Target, the chaperone modulator CbpM from Alcaligenaceae: MKSMTVYSAVSVDDHAPVSVHELARLCDQQLEWVITLVHEGVLNLDLQGEPDKWVFESHYVGRARQVSRLQRDFDVNLEAAALMTDLMEEIRALRAQLGR

Starting design, a 77-residue minibinder: SKIKRKIKKLKEFRKVLKVYIRWLEDMIENSEDELSEEEKITLKRILKKAKRVGKFIDRKLKKLKKALEEEEDEDDD

Predicted complex (target, then binder):
């Protein structure tokens, strides 16, 4: 149970929006990875224009970092890491709802 | 032994996931009278997703275990 929560998002109280370059750095990933993340719909964002103009709010930063960590730790593709992230978020919400 | 570490982490995650799957199944079978219709739908949806994640992990573990066997054979020269 605790091992699944270790992959939780970073604290949201530090939520200055970040650029694509800063997000790549925070995720320890290449710029191309972030562009793929957006184009594949992993963040559920529809961003327009050039990537250097994109801005990411803090909860998207947390989600991206979690996806990156799961890819790295488990050596799974982006789709699988995103699915695992969704599942962990949903289980956390369910446990809070049910008091467990 | 980079592959061994990945296998260990995946097995630990899979054990926790198995506990959650059992918990979800128990809730669906044994607490049905206590749950709203919305809660039942949510539990079943999450259970389906958890089982799908489990299948992905099982396939990955199989590939990693095979890769570990090949690595040990290649180290023999």
């Amino acid at each position: 149970m605790k091992s699944m929560t270790v992959y939780s998002a970073v604290s949201v109280d530090d939520h200055a929006p970040v650029s694509v370059h800063e997000l790549a750095r925070l995720c320890d990933q290449q710029l191309e990875w972030v562009i793929t993340l957006v184009h594949e719909g992993v963040l559920n964002l529809d961003l327009q224009g050039e990537p250097d103009k994109w801005v990411f709010e803090s909860h998207y930063v947390g989600r991206a970092r979690q996806v990156s960590r799961l890819q790295r730790d488990f050596d799974v593709n982006l789709e699988a890491a995103a699915l695992m992230t969704d599942l962990m978020e949903e289980i956390r919400a369910l446990r809070a709802q049910l008091g467990r | 032994s980079k592959i061994k570490r990945k296998i260990k982490k995946l097995k630990e995650f899979r054990k926790v996931l198995k506990v959650y799957i059992r918990w979800l199944e128990d809730m669906i079978e044994n607490s049905e009278d206590e749950l709203s219709e919305e809660e039942k739908i949510t539990l079943k949806r999450i259970l389906k997703k958890a089982k799908r994640v489990g299948k992905f992990i099982d396939r990955k573990l199989k590939k990693l275990k095979k890769a570990l066997e090949e690595e040990e054979d290649e180290d023999d020269d």

The binder's two helices lay against a largely helical stretch of the target. The site had a hydrophobic strip (Phe74, Leu83, Met84, Leu87, Met88, Ile91, Leu94, Leu98), bordered by acidic Asp73, Asp75 and Glu90 and basic Arg95 and Arg100. All structures and binding outcomes here were computed, not measured. Each variant was built on the best design so far, the baseline, and its swaps were carried forward only if it ranked higher.

R45N replaced an arginine on binder helix 2 that had no steady target contact. Against the target, this form was predicted to perform on a par with the baseline. Asn45 made no lasting contact either, which probably explains the indifference.

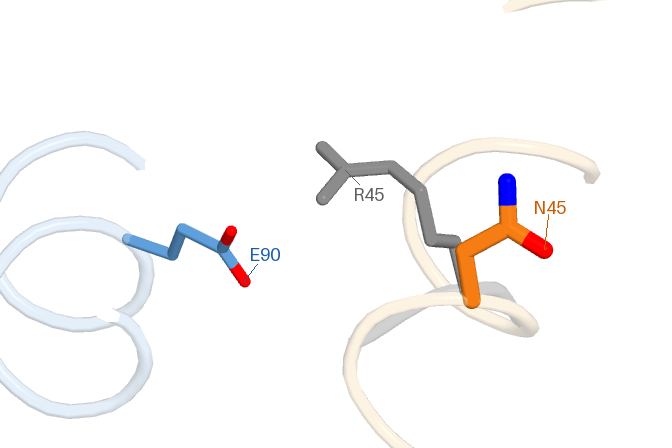
R45N near target Glu90, with the old side chain in gray, the new one in orange and the target in blue. Dashes in these pictures mark polar contacts in a single prediction; the text counts only contacts that most of the models share.

K9A and E74A came together. Binder Lys9, on helix 1, had formed a salt bridge with target Asp73 and leaned on Phe74, while binder Glu74 had no steady partner. The variant ranked equally for predicted binding. Ala9 still touched Phe74 and Ala74 stayed free, so the salt bridge looked dispensable.

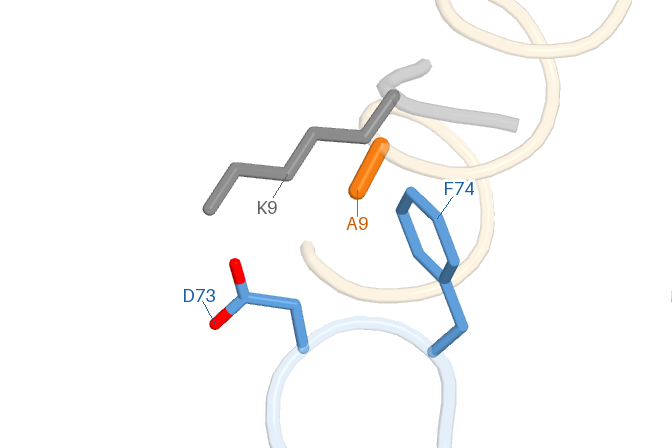
K9A beside target Asp73 and Phe74.

W23Y and V53F changed one residue on each binder helix. Trp23 had covered target Leu94, Leu98 and Arg100, and Val53 had sat against Leu83 and Leu87. The computed effect on binding was unfavorable, and no reliable pose emerged. Lost coverage at 23 or crowding at 53 could have been responsible.

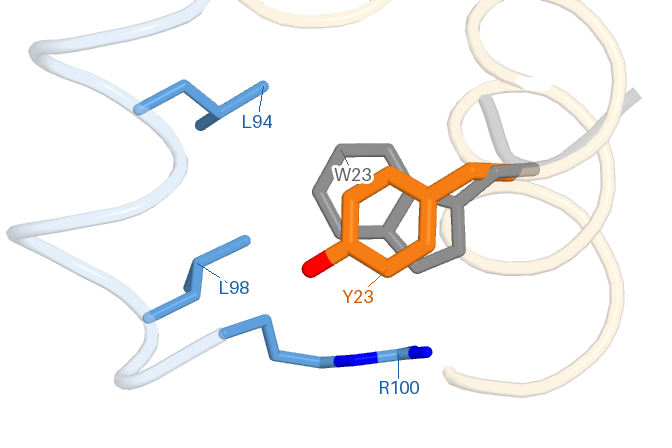
W23Y, laid onto the earlier design's pose, with target Leu94, Leu98 and Arg100.

V53I added one carbon to that same valine against target Leu83 and Leu87. In the model it performed on a par with the baseline. Ile53 also reached Met84, suggesting room for modest growth. Elsewhere, binder Glu34 gained a salt bridge to target Arg100, while binder Lys60 lost its bridge to Asp75.

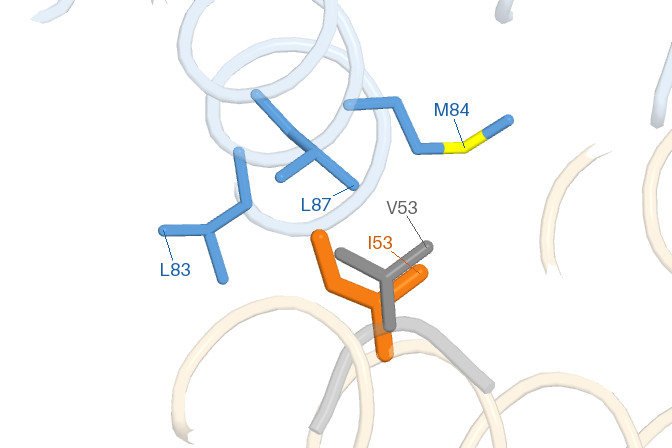
V53I among target Leu83, Met84 and Leu87.

F13P replaced the helix 1 phenylalanine nestled against target Phe74, Met84 and Met88. Benchmarked against the baseline, it ranked lower for predicted binding and could not be placed with confidence. Proline removes the aromatic ring and disrupts helical hydrogen bonding, and either might have hurt.

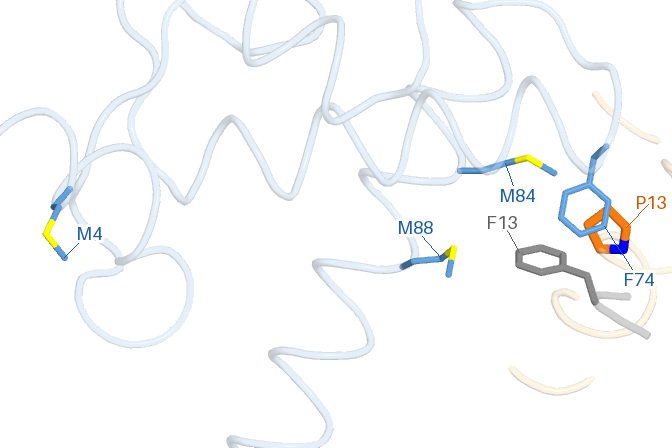
F13P with target Met4, Phe74, Met84 and Met88.

F13M offered the same hydrophobic cluster a methionine. The predicted effect on binding was roughly null. A long, flexible, nonpolar chain may partly stand in for the ring, though the pose was too uncertain to confirm that.

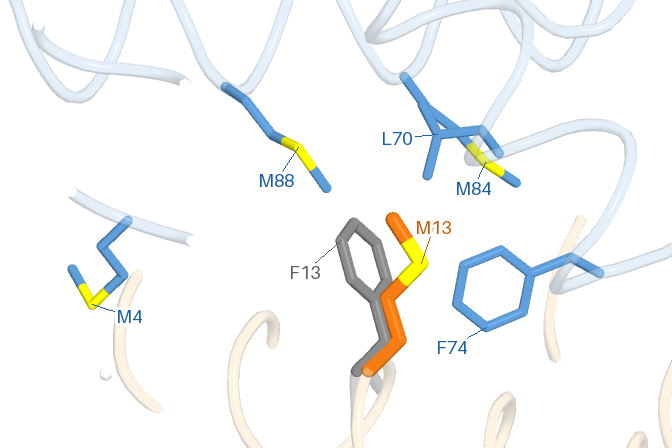
F13M with target Met4, Leu70, Phe74, Met84 and Met88.

F13T exchanged that ring for threonine. This form was predicted to perform worse than the baseline, again without a dependable pose. Threonine was probably too short and polar to fill the cluster.

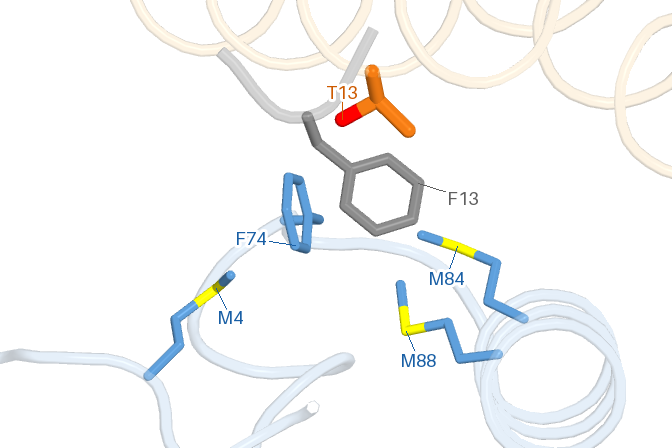
F13T facing target Met4, Phe74, Met84 and Met88.

K9I revisited the binder lysine that bridged to target Asp73 and touched Phe74. The variant ranked level with the baseline for modelled binding. Like alanine, Ile9 kept only the Phe74 contact, another sign that the charge mattered little.

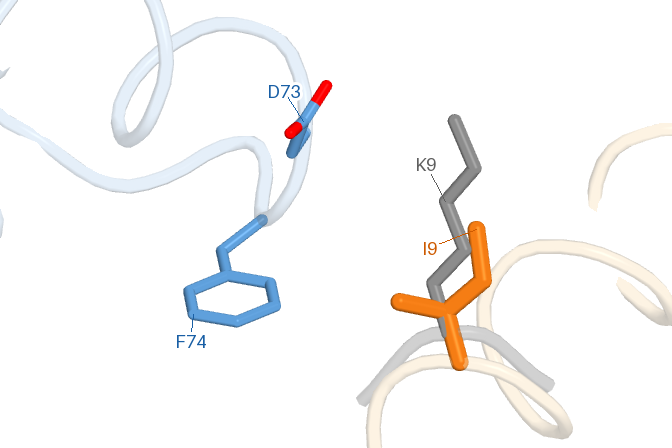
K9I next to target Asp73 and Phe74.

R52H altered a helix 2 arginine that only grazed target Leu83. Its computed effect on binding was about neutral. His52 had no steady contact, as suited a peripheral position, and binder Glu39 lost its hydrogen bond to target Gln97 at no evident cost.

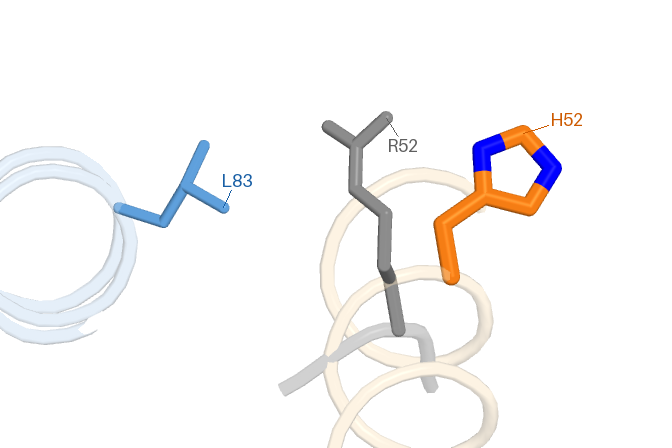
R52H near target Leu83.

K60Q changed the helix 2 lysine that lay against target Asp75, pairing with its charge and hydrogen-bonding to its backbone. This form was predicted to perform better and became the baseline. Gln60 bonded to the backbones of both Phe74 and Asp75 and rested on Val76. A neutral amide apparently suited this exposed backbone better than a charged amine did.

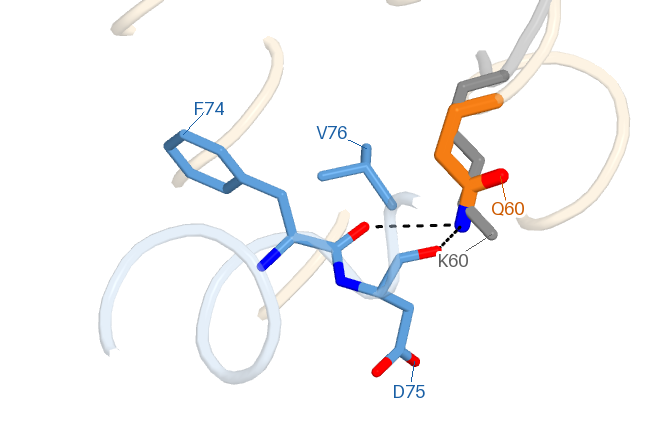
K60Q with target Phe74, Asp75 and Val76.

K6Q replaced a helix 1 lysine that, in this baseline, touched target Asp75 and formed a salt bridge with it. The variant ranked higher for predicted binding and was kept. Gln6 hydrogen-bonded to the backbone of target Arg72, while target Met84 traded binder Phe13 for Phe56 and Ile57. The gain may have come from the new bond, the repacking or both.

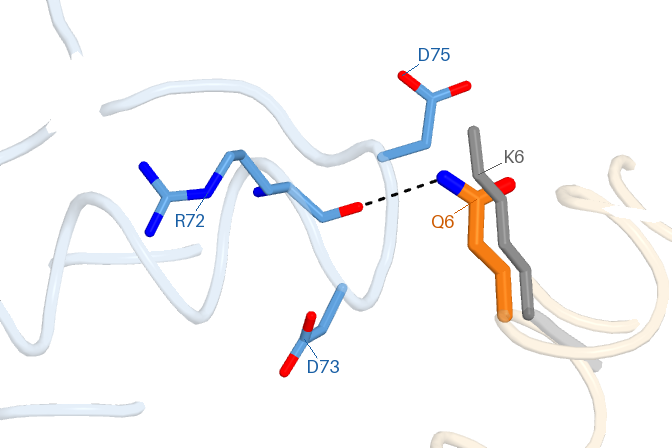
K6Q with target Arg72, Asp73 and Asp75.

F13I swapped the binder ring that now contacted target Met4, Tyr7, Phe74 and Met88. The predicted effect on binding was strongly unfavorable, with no trustworthy pose. Hydrophobicity alone seemed insufficient. Isoleucine, like threonine, branches next to the backbone and lacks the reach of phenylalanine or methionine.

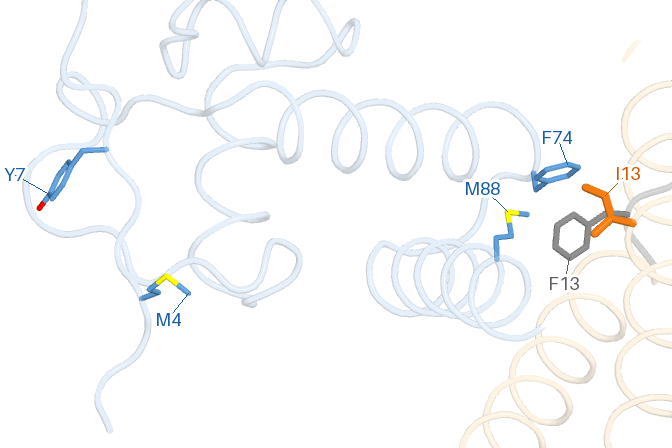
F13I with target Met4, Tyr7, Phe74 and Met88.

M27L and L43A were made together. Met27 on binder helix 1 had touched target Arg100, and Leu43 on helix 2 had touched Leu94. In the model this form outperformed the baseline, so both swaps stayed. Leu27 settled on target Leu98, as did binder Leu35 and Glu39, while Ala43 only brushed Leu94. Closer packing around Leu98 was a plausible cause, but neither swap was tested alone.

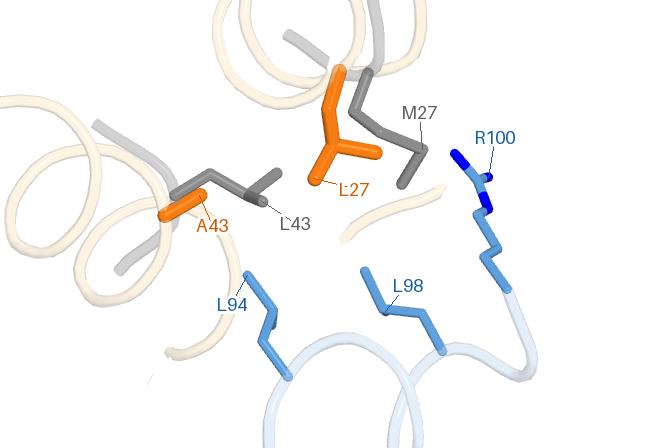
M27L and L43A with target Leu94, Leu98 and Arg100.

R45Y and Q60V both fell on binder helix 2. Arg45 had by now formed a salt bridge with target Glu90, and Gln60 held the backbone of Phe74 and Asp75. Benchmarked against the baseline, the variant ranked far lower for predicted binding. Tyr45 scarcely reached Glu90, Val60 had no steady contact, and binder Gln6 let go of target Arg72 and Asp73. Valine's inability to make side-chain hydrogen bonds was a likely factor, though the tyrosine could have contributed.

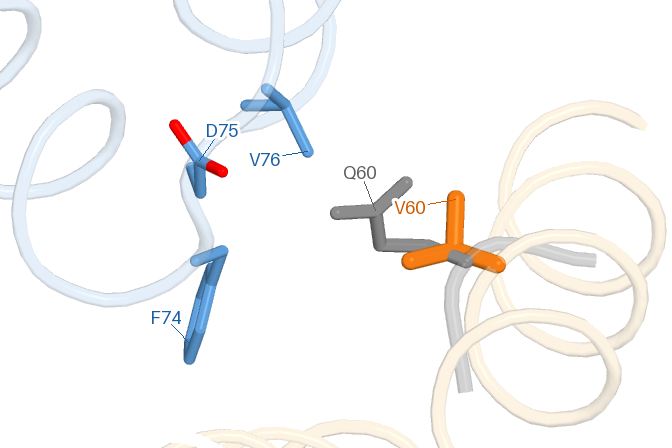
Q60V with target Phe74, Asp75 and Val76.

I46N replaced a helix 2 isoleucine lying against target Glu90 and Leu94. The computed effect on binding was severely unfavorable, and the binder could not be reliably positioned. A polar amide was probably costly to bury on the hydrophobic strip.

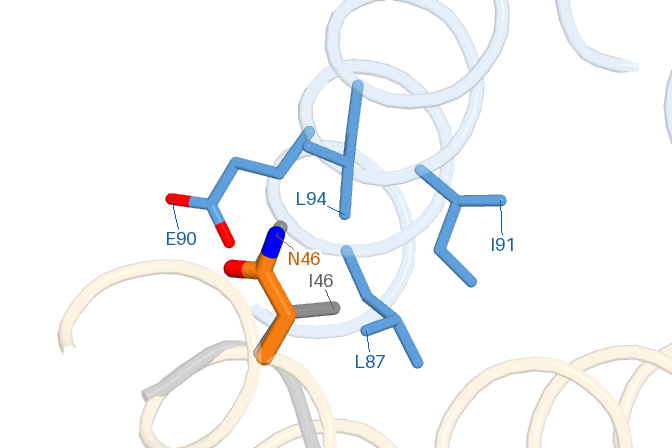
I46N, laid onto the earlier design's pose, with target Leu87, Glu90, Ile91 and Leu94.

Q60E turned the binder amide that bonded to target Phe74 and Asp75 into a similarly shaped acid. This form was predicted to perform far worse than the baseline. Glu60 made no stable contact, and binder Gln6 again lost Arg72 and Asp73. A carboxylate cannot donate hydrogen bonds to backbone carbonyls, and the target's nearby aspartates may also have repelled it.

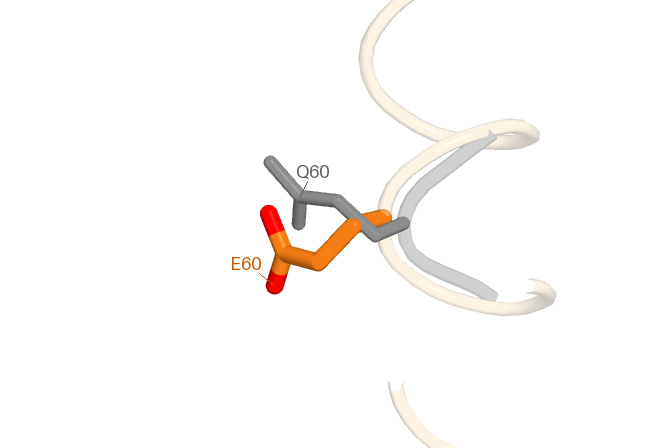
Q60E, with the old binder laid onto the new pose and no target residue close enough to draw.

K49I changed a helix 2 lysine that ran along target Leu83 and Leu87 and formed a salt bridge with Glu90. The variant ranked lower for modelled binding. Ile49 kept both leucines but lost Glu90. Lysine seemed to do two jobs here, packing with its carbon chain and pairing with its charged tip.

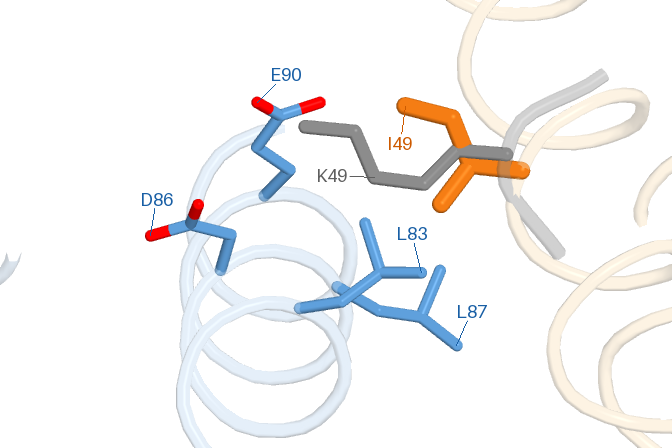
K49I with target Leu83, Asp86, Leu87 and Glu90.

Y20D replaced a helix 1 tyrosine that touched target Met4, Ile91 and Arg95 and hydrogen-bonded to that arginine. The predicted effect on binding was favorable, and the swap was kept. Asp20 still touched Ile91 and now formed a salt bridge with Arg95, while binder Ile46 also reached Ile91. The charge pairing probably outweighed the lost ring.

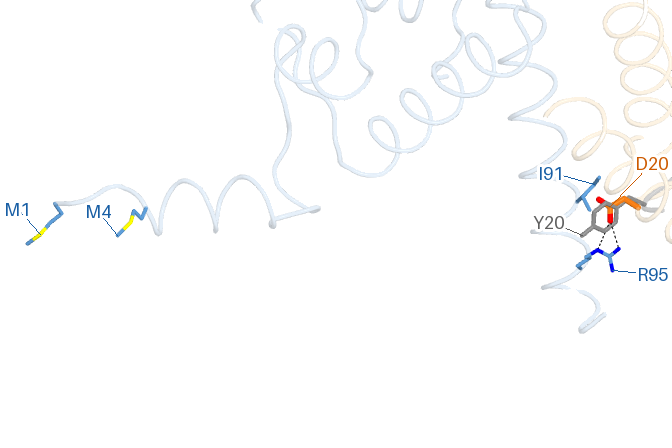
Y20D with target Met1, Met4, Ile91 and Arg95.

F56V shrank a helix 2 residue that rested on target Val76, Ala80 and Met84. This form was predicted to perform better and became the baseline. Val56 only skimmed Ala80 and Met84, and binder Ile57 lost Met84, so the local contacts did not explain the gain. Removing bulk may have let the binder settle differently, since its Val16 and Asp20 picked up target Ser3 and its Lys49 packed against Glu90.

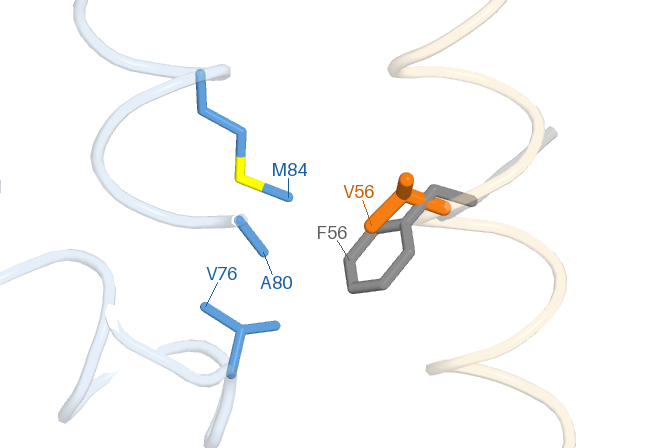
F56V with target Val76, Ala80 and Met84.

The best design overall carried K6Q, Y20D, M27L, L43A, F56V and K60Q. It ranked far above the start for predicted binding, with a confidently modelled interface.

Final sequence: SKIKRQIKKLKEFRKVLKVDIRWLEDLIENSEDELSEEEKITAKRILKKAKRVGKVIDRQLKKLKKALEEEEDEDDD

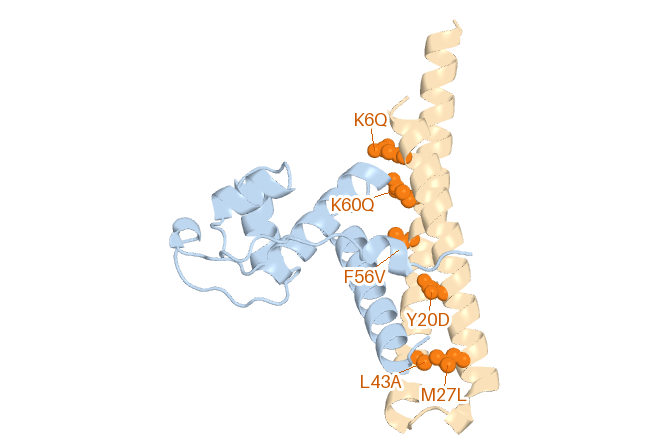
The final complex, with the target in pale blue, the binder in pale orange and side chains that differ from the start as orange spheres.

Against this target, the predictions favored a hydrophobic center with well-matched polar edges. Binder position 13 called for a nonpolar side chain with reach, such as phenylalanine, to meet target Met4, Tyr7, Phe74, Met84 and Met88. Binder Ile46, Trp23 and a valine or isoleucine at 53 covered more of the strip. Leu27 with Ala43 was favored as a pair, and valine was preferred to phenylalanine at 56.

Around target residues 72 to 76, the predictions favored glutamines at binder positions 6 and 60, bonding to backbone, over lysines pairing with Asp75. Charge appeared useful at binder Lys49, opposite Glu90, and Asp20, opposite Arg95, whereas positions 9, 45 and 52 tolerated the single swaps tried. The changes to avoid were proline or short branched residues at 13, asparagine at 46, loss of the charge at 49 and an acid at 60, along with the pairs W23Y/V53F and R45Y/Q60V.